Researcher: The target is a bacterial MmcQ/YjbR family DNA-binding protein: MTADDFRDLLLDFEGVVEGAHMGHPDFRLQGRIFASLMADGLRANVKLAPEEQAAFVDEAPVTFTPAAGAWGRQGWTAIQLPAAKDSAVRGACVLAWQAALAAPPRKPPRRRTSSARR

The starting design is a nanobody, numbered sequentially along its chain: QVQLQESGGGLVQAGGSLRLTCALSERVSDTYRLGWFRQPPGKEREFVASLNLKFGITHYTDSVKGRFTISRDNAENTLYLQMNSLKTEDTAVYYCAANPNPRGKGIEDFVYWGQGTQVTVSS

Folding the sequences together gives this model.
């Protein structure tokens, strides 16, 4: 998967907006960052529930690795995009998005009436 | 250019179910977004559901979440809308639509349209 494909995938989820942190993209739901791209365009990060992180790391340890220290224990997971199967990245992103939905928002964004209202 | 044709509309009692079918005249690239829209009597056409073909991600308007399911056949020329627990407010002409640009999710972004199929939900 390319960095552009990863970006397009994340932005397809409901409520996801792109931000930037230290010069590289991040992806936010209700003000919370749950995914990002590294500046090299080859690595991505997603926040998974720890049991889901373990499953991805066990299945594909070259592709999915926990972040260092406390970040990894919280579920932050690095993805090597060139080595990754698109289905595996999509699966990880669905789960990361679902986990972000379940978390209470840190600072709610300004809400519109339903995004489907037209 | 792709042509779309809806079928499966009709009259149904509230609480009932219908399955709409959209036949596409040809296989489309996985960069397409497919969707269902509806026009209630006297109202503007509104979004119902969409499917990103590349990623398989679905979106639904709030009023149909948990009741309607968008899907496609593995043959990739047929789009479905399964409508369960139908309500009188679901009465509308239903349109299938296609957008060759998957980033465009709104009605103004969809390029190819079917002719529509009437769904009438009686109390």
């Amino acid at each position: 998967m390319t960095a552009d494909d990863f970006r397009d995938l994340l932005l397809d989820f409901e409520g996801v907006v792109e931000g930037a942190h230290m010069g590289h993209p991040d992806f936010r739901l209700q003000g919370r960052i749950f995914a990002s791209l590294m500046a090299d365009g080859l690595r991505a990060n997603v926040k998974l529930a720890p049991e889901e992180q373990a499953a991805f790391v066990d299945e594909a340890p070259v592709t999915f690795t926990p972040a260092a220290g406390a970040w990894g224990r919280q579920g932050w997971t690095a993805i090597q995009l060139p080595a990754a199967k698109d289905s595996a990245v999509r699966g990880a992103c669905v789960l990361a998005w679902q986990a972000a939905l379940a978390a209470p928002p840190r600072k709610p964004p300004r809400r519109r009436t339903s995004s489907a209202r037209r | 250019q792709v042509q779309l044709q809806e079928s499966g509309g009709g009259l149904v009692q509230a609480g009932g179910s219908l399955r709409l079918t959209c036949a596409l005249s040809e296989r489309v690239s996985d960069t397409y977004r497919l969707g269902w829209f509806r026009q209630p009597p006297g109202k503007e056409r509104e979004f119902v559901a969409s499917l990103n073909l590349k990623f398989g991600i679905t979106h639904y308007t709030d009023s149909v979440k948990g009741r309607f399911t968008i899907s496609r056949d593995n043959a990739e020329n047929t789009l479905y809308l399964q409508m369960n627990s139908l309500k009188t407010e679901d009465t509308a002409v239903y349109y299938c639509a296609a957008n060759p640009n998957p980033r465009g999710k709104g009605i103004e972004d969809f390029v190819y349209w079917g002719q529509g199929t009437q769904v009438t939900v009686s109390s």

How does it sit?

Modeller: It lies against an acidic, largely helical patch. The binder's R33 in CDR1, N52 and H59 in CDR2, and K105 in CDR3 gather around target D12. Binder K54, R103 and framework K65 form salt bridges with target D5, D8 and E14 respectively, while binder F55 and I57 supply nonpolar contact. All structures and binding outcomes here are predictions, with no measurements behind them.

Researcher: What does F55->D do? The binder's ring rests against target D8, L9 and R90.

Modeller: This candidate is expected to be a much weaker binder, with no reliable placement on the target. Aspartate probably fails to cover L9 and brings negative charge to an already acidic surface.

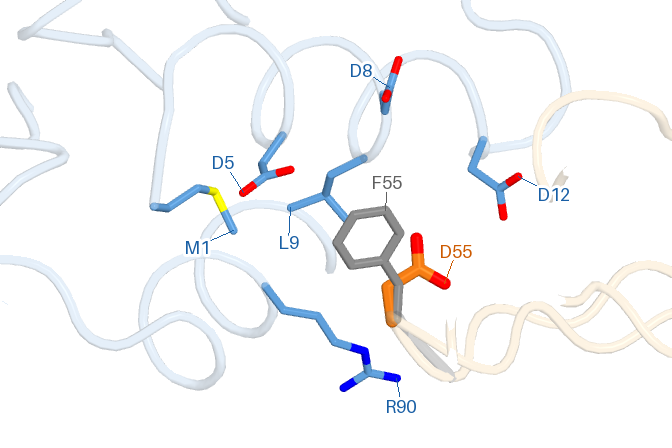
F55->D is overlaid on the earlier pose near target D8, L9 and R90, with the old side chain gray, the new one orange and target residues blue. The close-ups each come from a single predicted structure, whose polar contacts are dashed; the discussion ignores those that don't recur across predictions.

Researcher: What about K105->G with E108->N? Binder K105 bridges to target D12 and hydrogen-bonds to its backbone, while E108 has no steady contact.

Modeller: The pair comes out far behind in the prediction, and its pose is uncertain. Losing the lysine's hold on D12 is the likelier cause, though the edits are not separated.

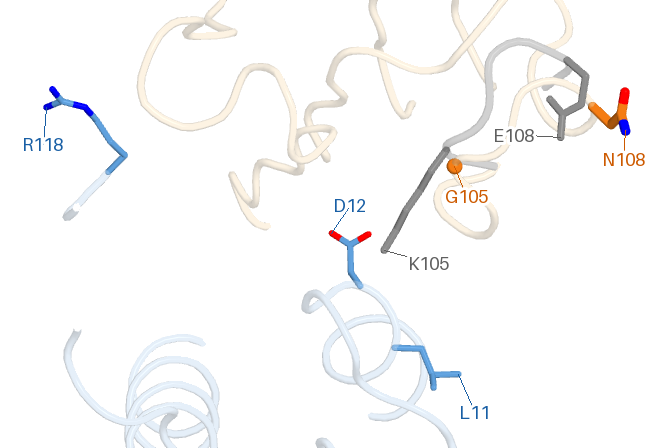
K105->G and E108->N are shown with target L11, D12 and R118.

Researcher: And N52->Q with P102->R? Binder N52 hydrogen-bonds to target D12, which P102 only grazes.

Modeller: A much weaker binder is expected, and no clear pose emerges. The longer glutamine may misplace the hydrogen bond, or arginine may disturb CDR3. Either edit could be responsible.

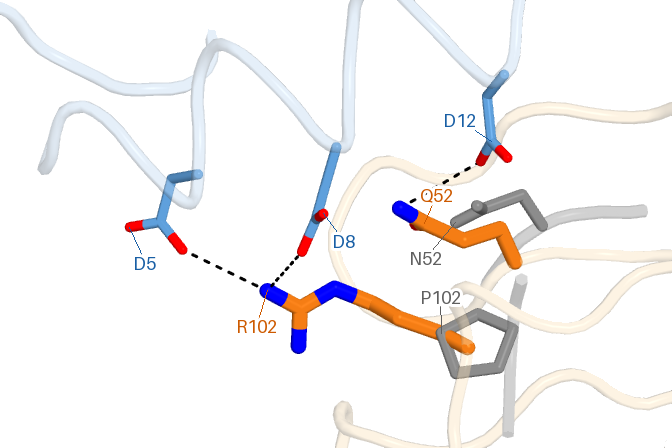
N52->Q and P102->R are shown with target D5, D8 and D12.

Researcher: Take K54->R with I57->L. Binder K54 pairs with target D5, and I57 lies against D12 and F13.

Modeller: This comes out ahead in the prediction and becomes the running best. R54 bridges to both D5 and D86, while L57 keeps the isoleucine's partners. Binder F55 gains target M1 and D86 but leaves D8, and H59 leaves E14. Arginine's broad charged tip plausibly helps by spanning the aspartates, but the credit belongs to the pair.

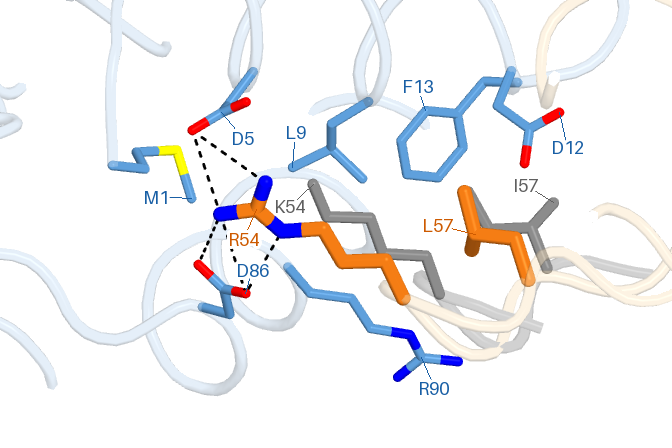
K54->R and I57->L are shown with target D5, D12, F13 and D86.

Researcher: From there, how does R33->Y with K105->G fare? Both original side chains form salt bridges with target D12.

Modeller: It falls far behind the running best in the prediction, without a dependable pose. Removing positive charge around D12 is the likely problem, although neither edit's share is known.

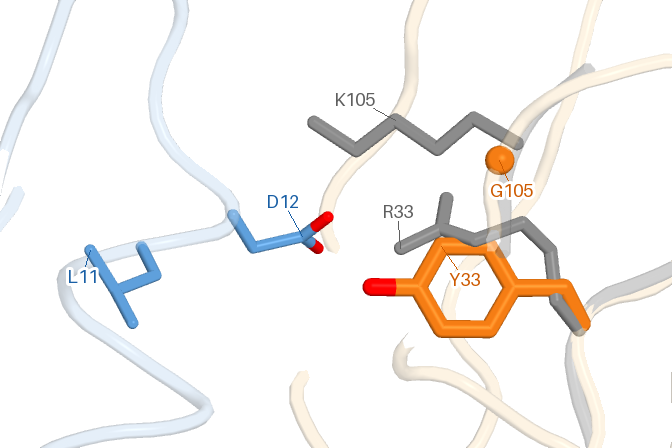
R33->Y and K105->G are overlaid on the earlier pose beside target L11 and D12.

Researcher: R103->D reverses a charge. What happens, given that binder R103 touches and pairs with target D8?

Modeller: The candidate is expected to be a weaker binder. D103 sits near D8, presumably replacing attraction with repulsion, and binder D62 also ends up close to the like-charged target E14.

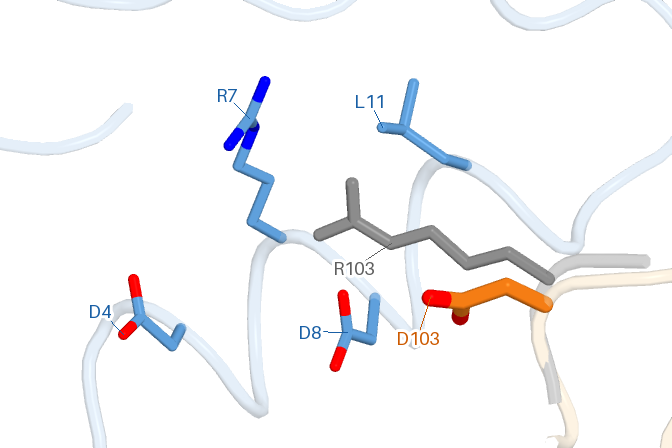
R103->D is shown with target D4, R7, D8 and L11.

Researcher: What of L57->Q, where the binder's leucine meets target D12 and F13?

Modeller: It comes out behind in the prediction. Q57 touches the same residues, so the contacts alone don't explain it. A polar amide may be a poorer neighbour for the F13 ring.

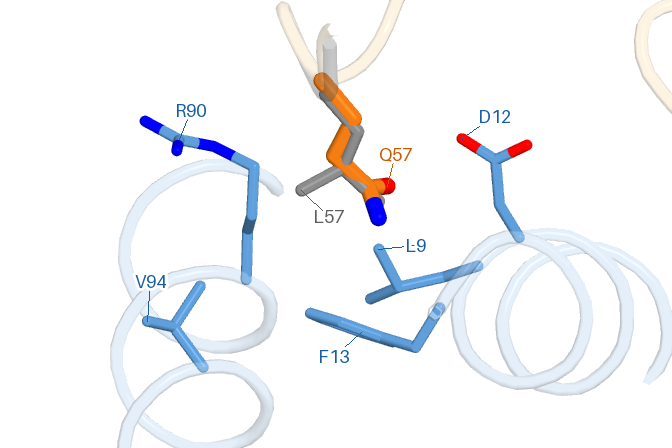
L57->Q is shown with target L9, D12 and F13.

Researcher: And N52->S alone, at the binder's asparagine that hydrogen-bonds to target D12?

Modeller: We expect a weaker binder. S52 only brushes D12, and the hydrogen bond is gone. Serine seems too short to reach, suggesting that length matters here as well as polarity.

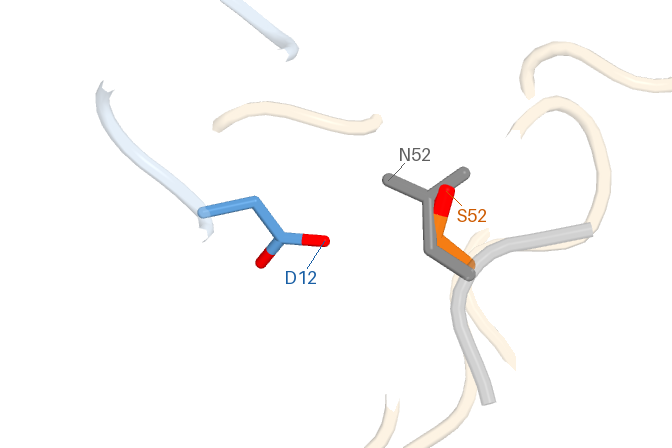
N52->S is shown with target D12.

Researcher: Binder R54 lies against target D5 and bridges to D5 and D86. What does R54->Y give?

Modeller: A candidate far behind in the prediction, with no settled pose. Tyrosine can donate a hydrogen bond, but it lacks the positive charge these aspartates appear to need.

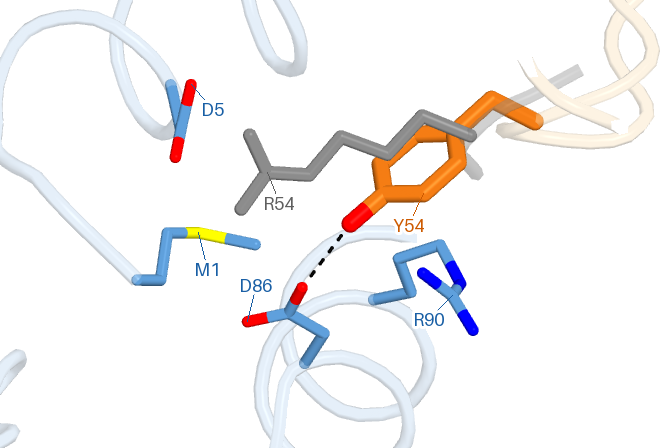
R54->Y is shown with target M1, D5, D86 and R90.

Researcher: Suppose R54->I comes with L57->W, changing the binder's partner for target D5 and D86 and its partner for D12 and F13.

Modeller: That is expected to be a much weaker binder, and it cannot be placed reliably. Isoleucine forms no salt bridges, and tryptophan may crowd its site. The charge loss could suffice, so this says little about tryptophan alone.

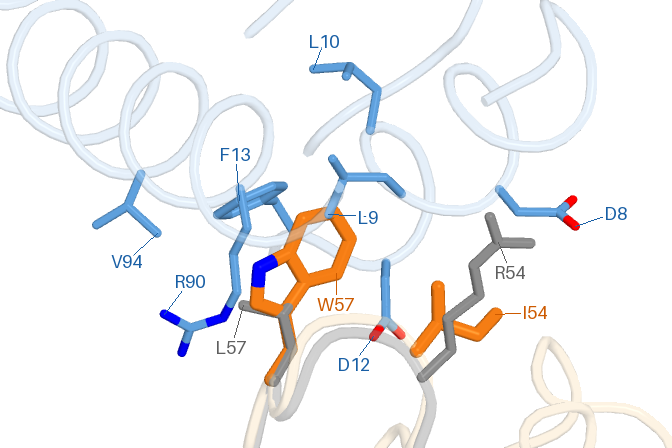
R54->I and L57->W are overlaid on the earlier pose near target L9, D12, F13 and R90.

Researcher: How about L57->K, replacing the leucine beside target D12 and F13?

Modeller: The prediction puts it far behind and leaves the pose unresolved. Despite the nearby D12, this spot seems to prefer a nonpolar group. Lysine would bring charge toward target F13 and R90.

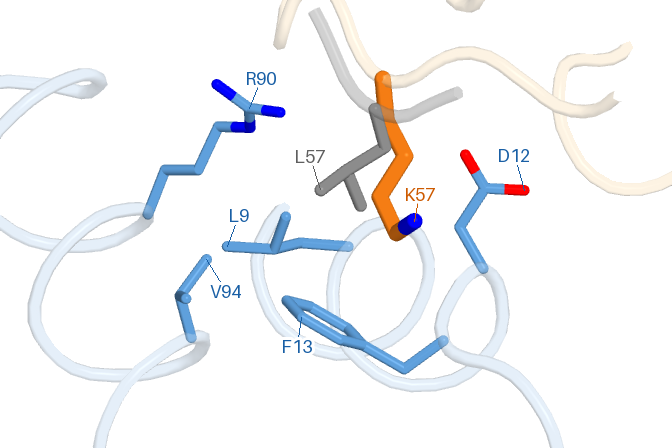
L57->K is shown with target L9, D12, F13 and R90.

Researcher: And L57->P, at that same contact with D12 and F13?

Modeller: It is expected to be a far weaker binder, with no convincing pose. Proline is nonpolar, but it has less reach and restricts the backbone, which may distort CDR2.

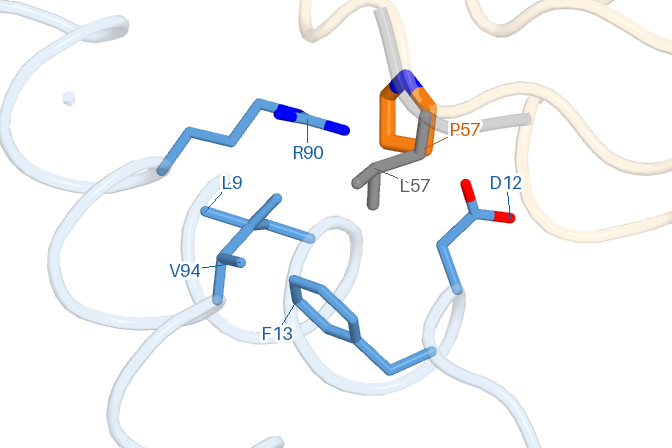
L57->P is shown with target L9, D12 and F13.

Researcher: What does R54->N do to the binder's link with target D5 and D86?

Modeller: This candidate lands far behind in the prediction, its placement uncertain. Asparagine is short and neutral. Together with the tyrosine and isoleucine candidates, it suggests that this position needs a long, positive side chain.

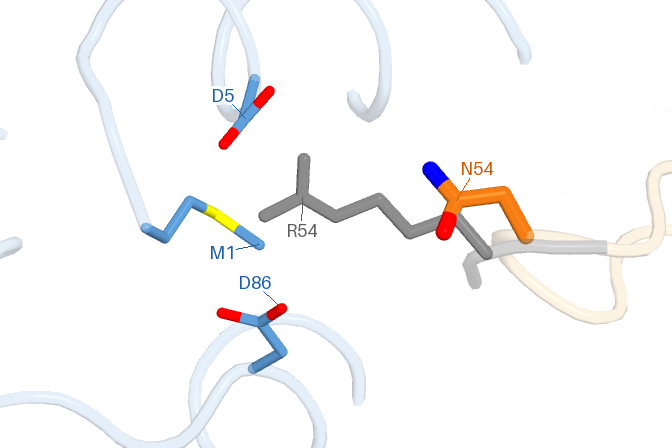
R54->N is shown with target M1, D5 and D86.

Researcher: Consider F55->M. Binder F55 now touches target M1, L9, D86 and R90, with a backbone hydrogen bond to R90.

Modeller: A much weaker binder is expected, and no pose is trustworthy. Methionine stays hydrophobic, so that property alone seems insufficient. The flat, rigid ring probably fills this site in a way that neither methionine nor aspartate can.

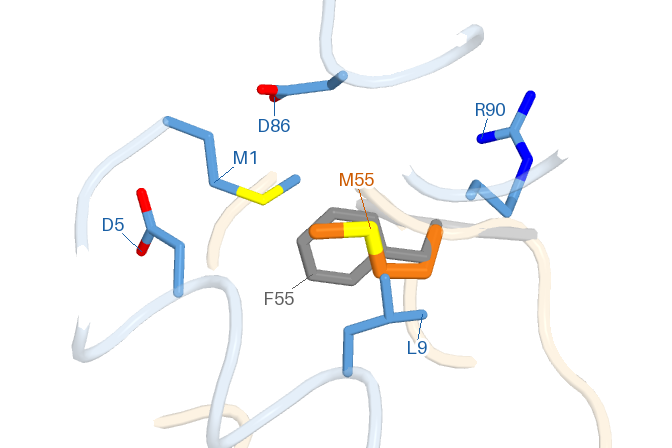
F55->M is shown with target M1, L9, D86 and R90.

Researcher: What about T31->R in CDR1? The binder's threonine has no steady contact with the target.

Modeller: It comes out ahead in the prediction and is carried into the running best. R31 forms salt bridges with target D5 and D8, and binder R103 gains contact with L11. The bridges from binder K65 to E14 and K105 to D12 drop out. Arginine likely helps by reaching acidic groups that threonine could not.

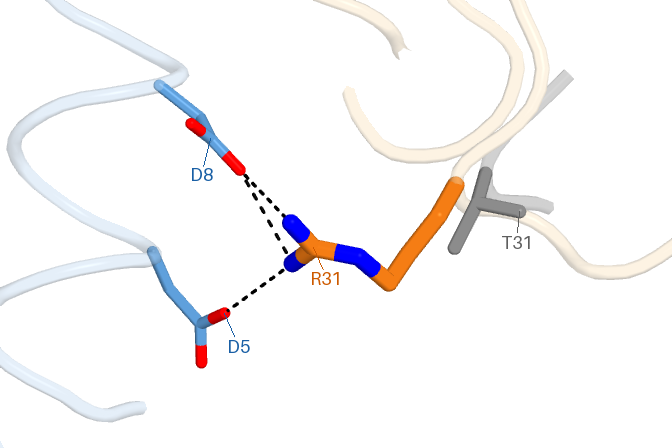
T31->R is shown with target D5 and D8.

Researcher: And P102->Y? In the running best, binder P102 rests against target D8.

Modeller: This candidate is expected to be a stronger binder, so the edit stays. Y102 keeps that contact and adds a hydrogen bond to D8, which plausibly explains the gain. Binder F55 regains D8, and K105 hydrogen-bonds to the target's L11 backbone. Some close contact is lost, between binder R54 and target D5, F55 and D86, and R103 and R7.

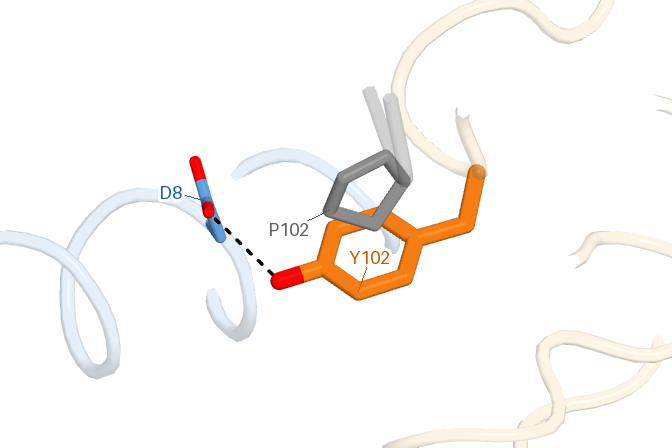
P102->Y is shown with target D8.

Researcher: Which design is best overall?

Modeller: The one carrying T31->R, K54->R, I57->L and P102->Y. It comes out far ahead of the start in the prediction, with a confidently modelled interface.

Its sequence is: QVQLQESGGGLVQAGGSLRLTCALSERVSDRYRLGWFRQPPGKEREFVASLNLRFGLTHYTDSVKGRFTISRDNAENTLYLQMNSLKTEDTAVYYCAANPNYRGKGIEDFVYWGQGTQVTVSS

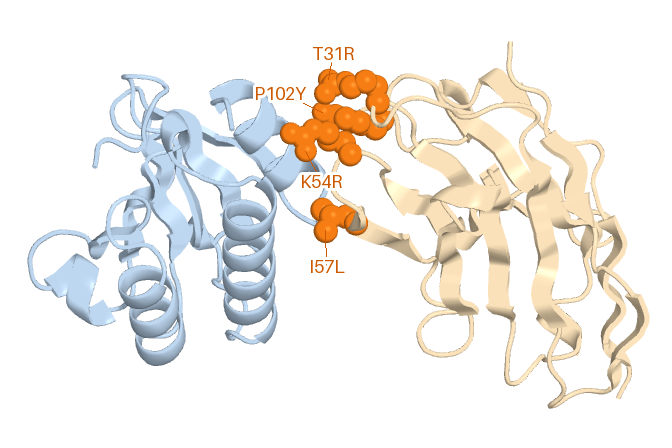
The final complex shows the target in pale blue, the binder in pale orange and the side chains that differ from the start as orange spheres.

Researcher: So what does this target want from a binder?

Modeller: The predictions favor long, positive side chains facing its aspartates. In the final model, binder R54 spans target D5 and D86, R31 and R103 pair with D8, and R33 pairs with D12. Hydrogen bonds complete the arrangement: binder Y102 to D8, N52 and H59 to D12, and K105 to the backbone of L11 and D12. Binder K65 again pairs with E14. The support for R33 and K105 is less direct, since they change only in combined edits, and H59 and K65 are untested.

Among these charges, the predictions favor nonpolar groups of particular shape: phenylalanine at binder position 55, against target L9, and a branched aliphatic residue such as leucine at 57, against L9 and F13. They argue against acidic residues at 55 or 103, neutral ones at 54, shortening N52, and stripping positive charge from around D12. At 57, avoid polar or charged side chains and proline, and at 55, keep the ring.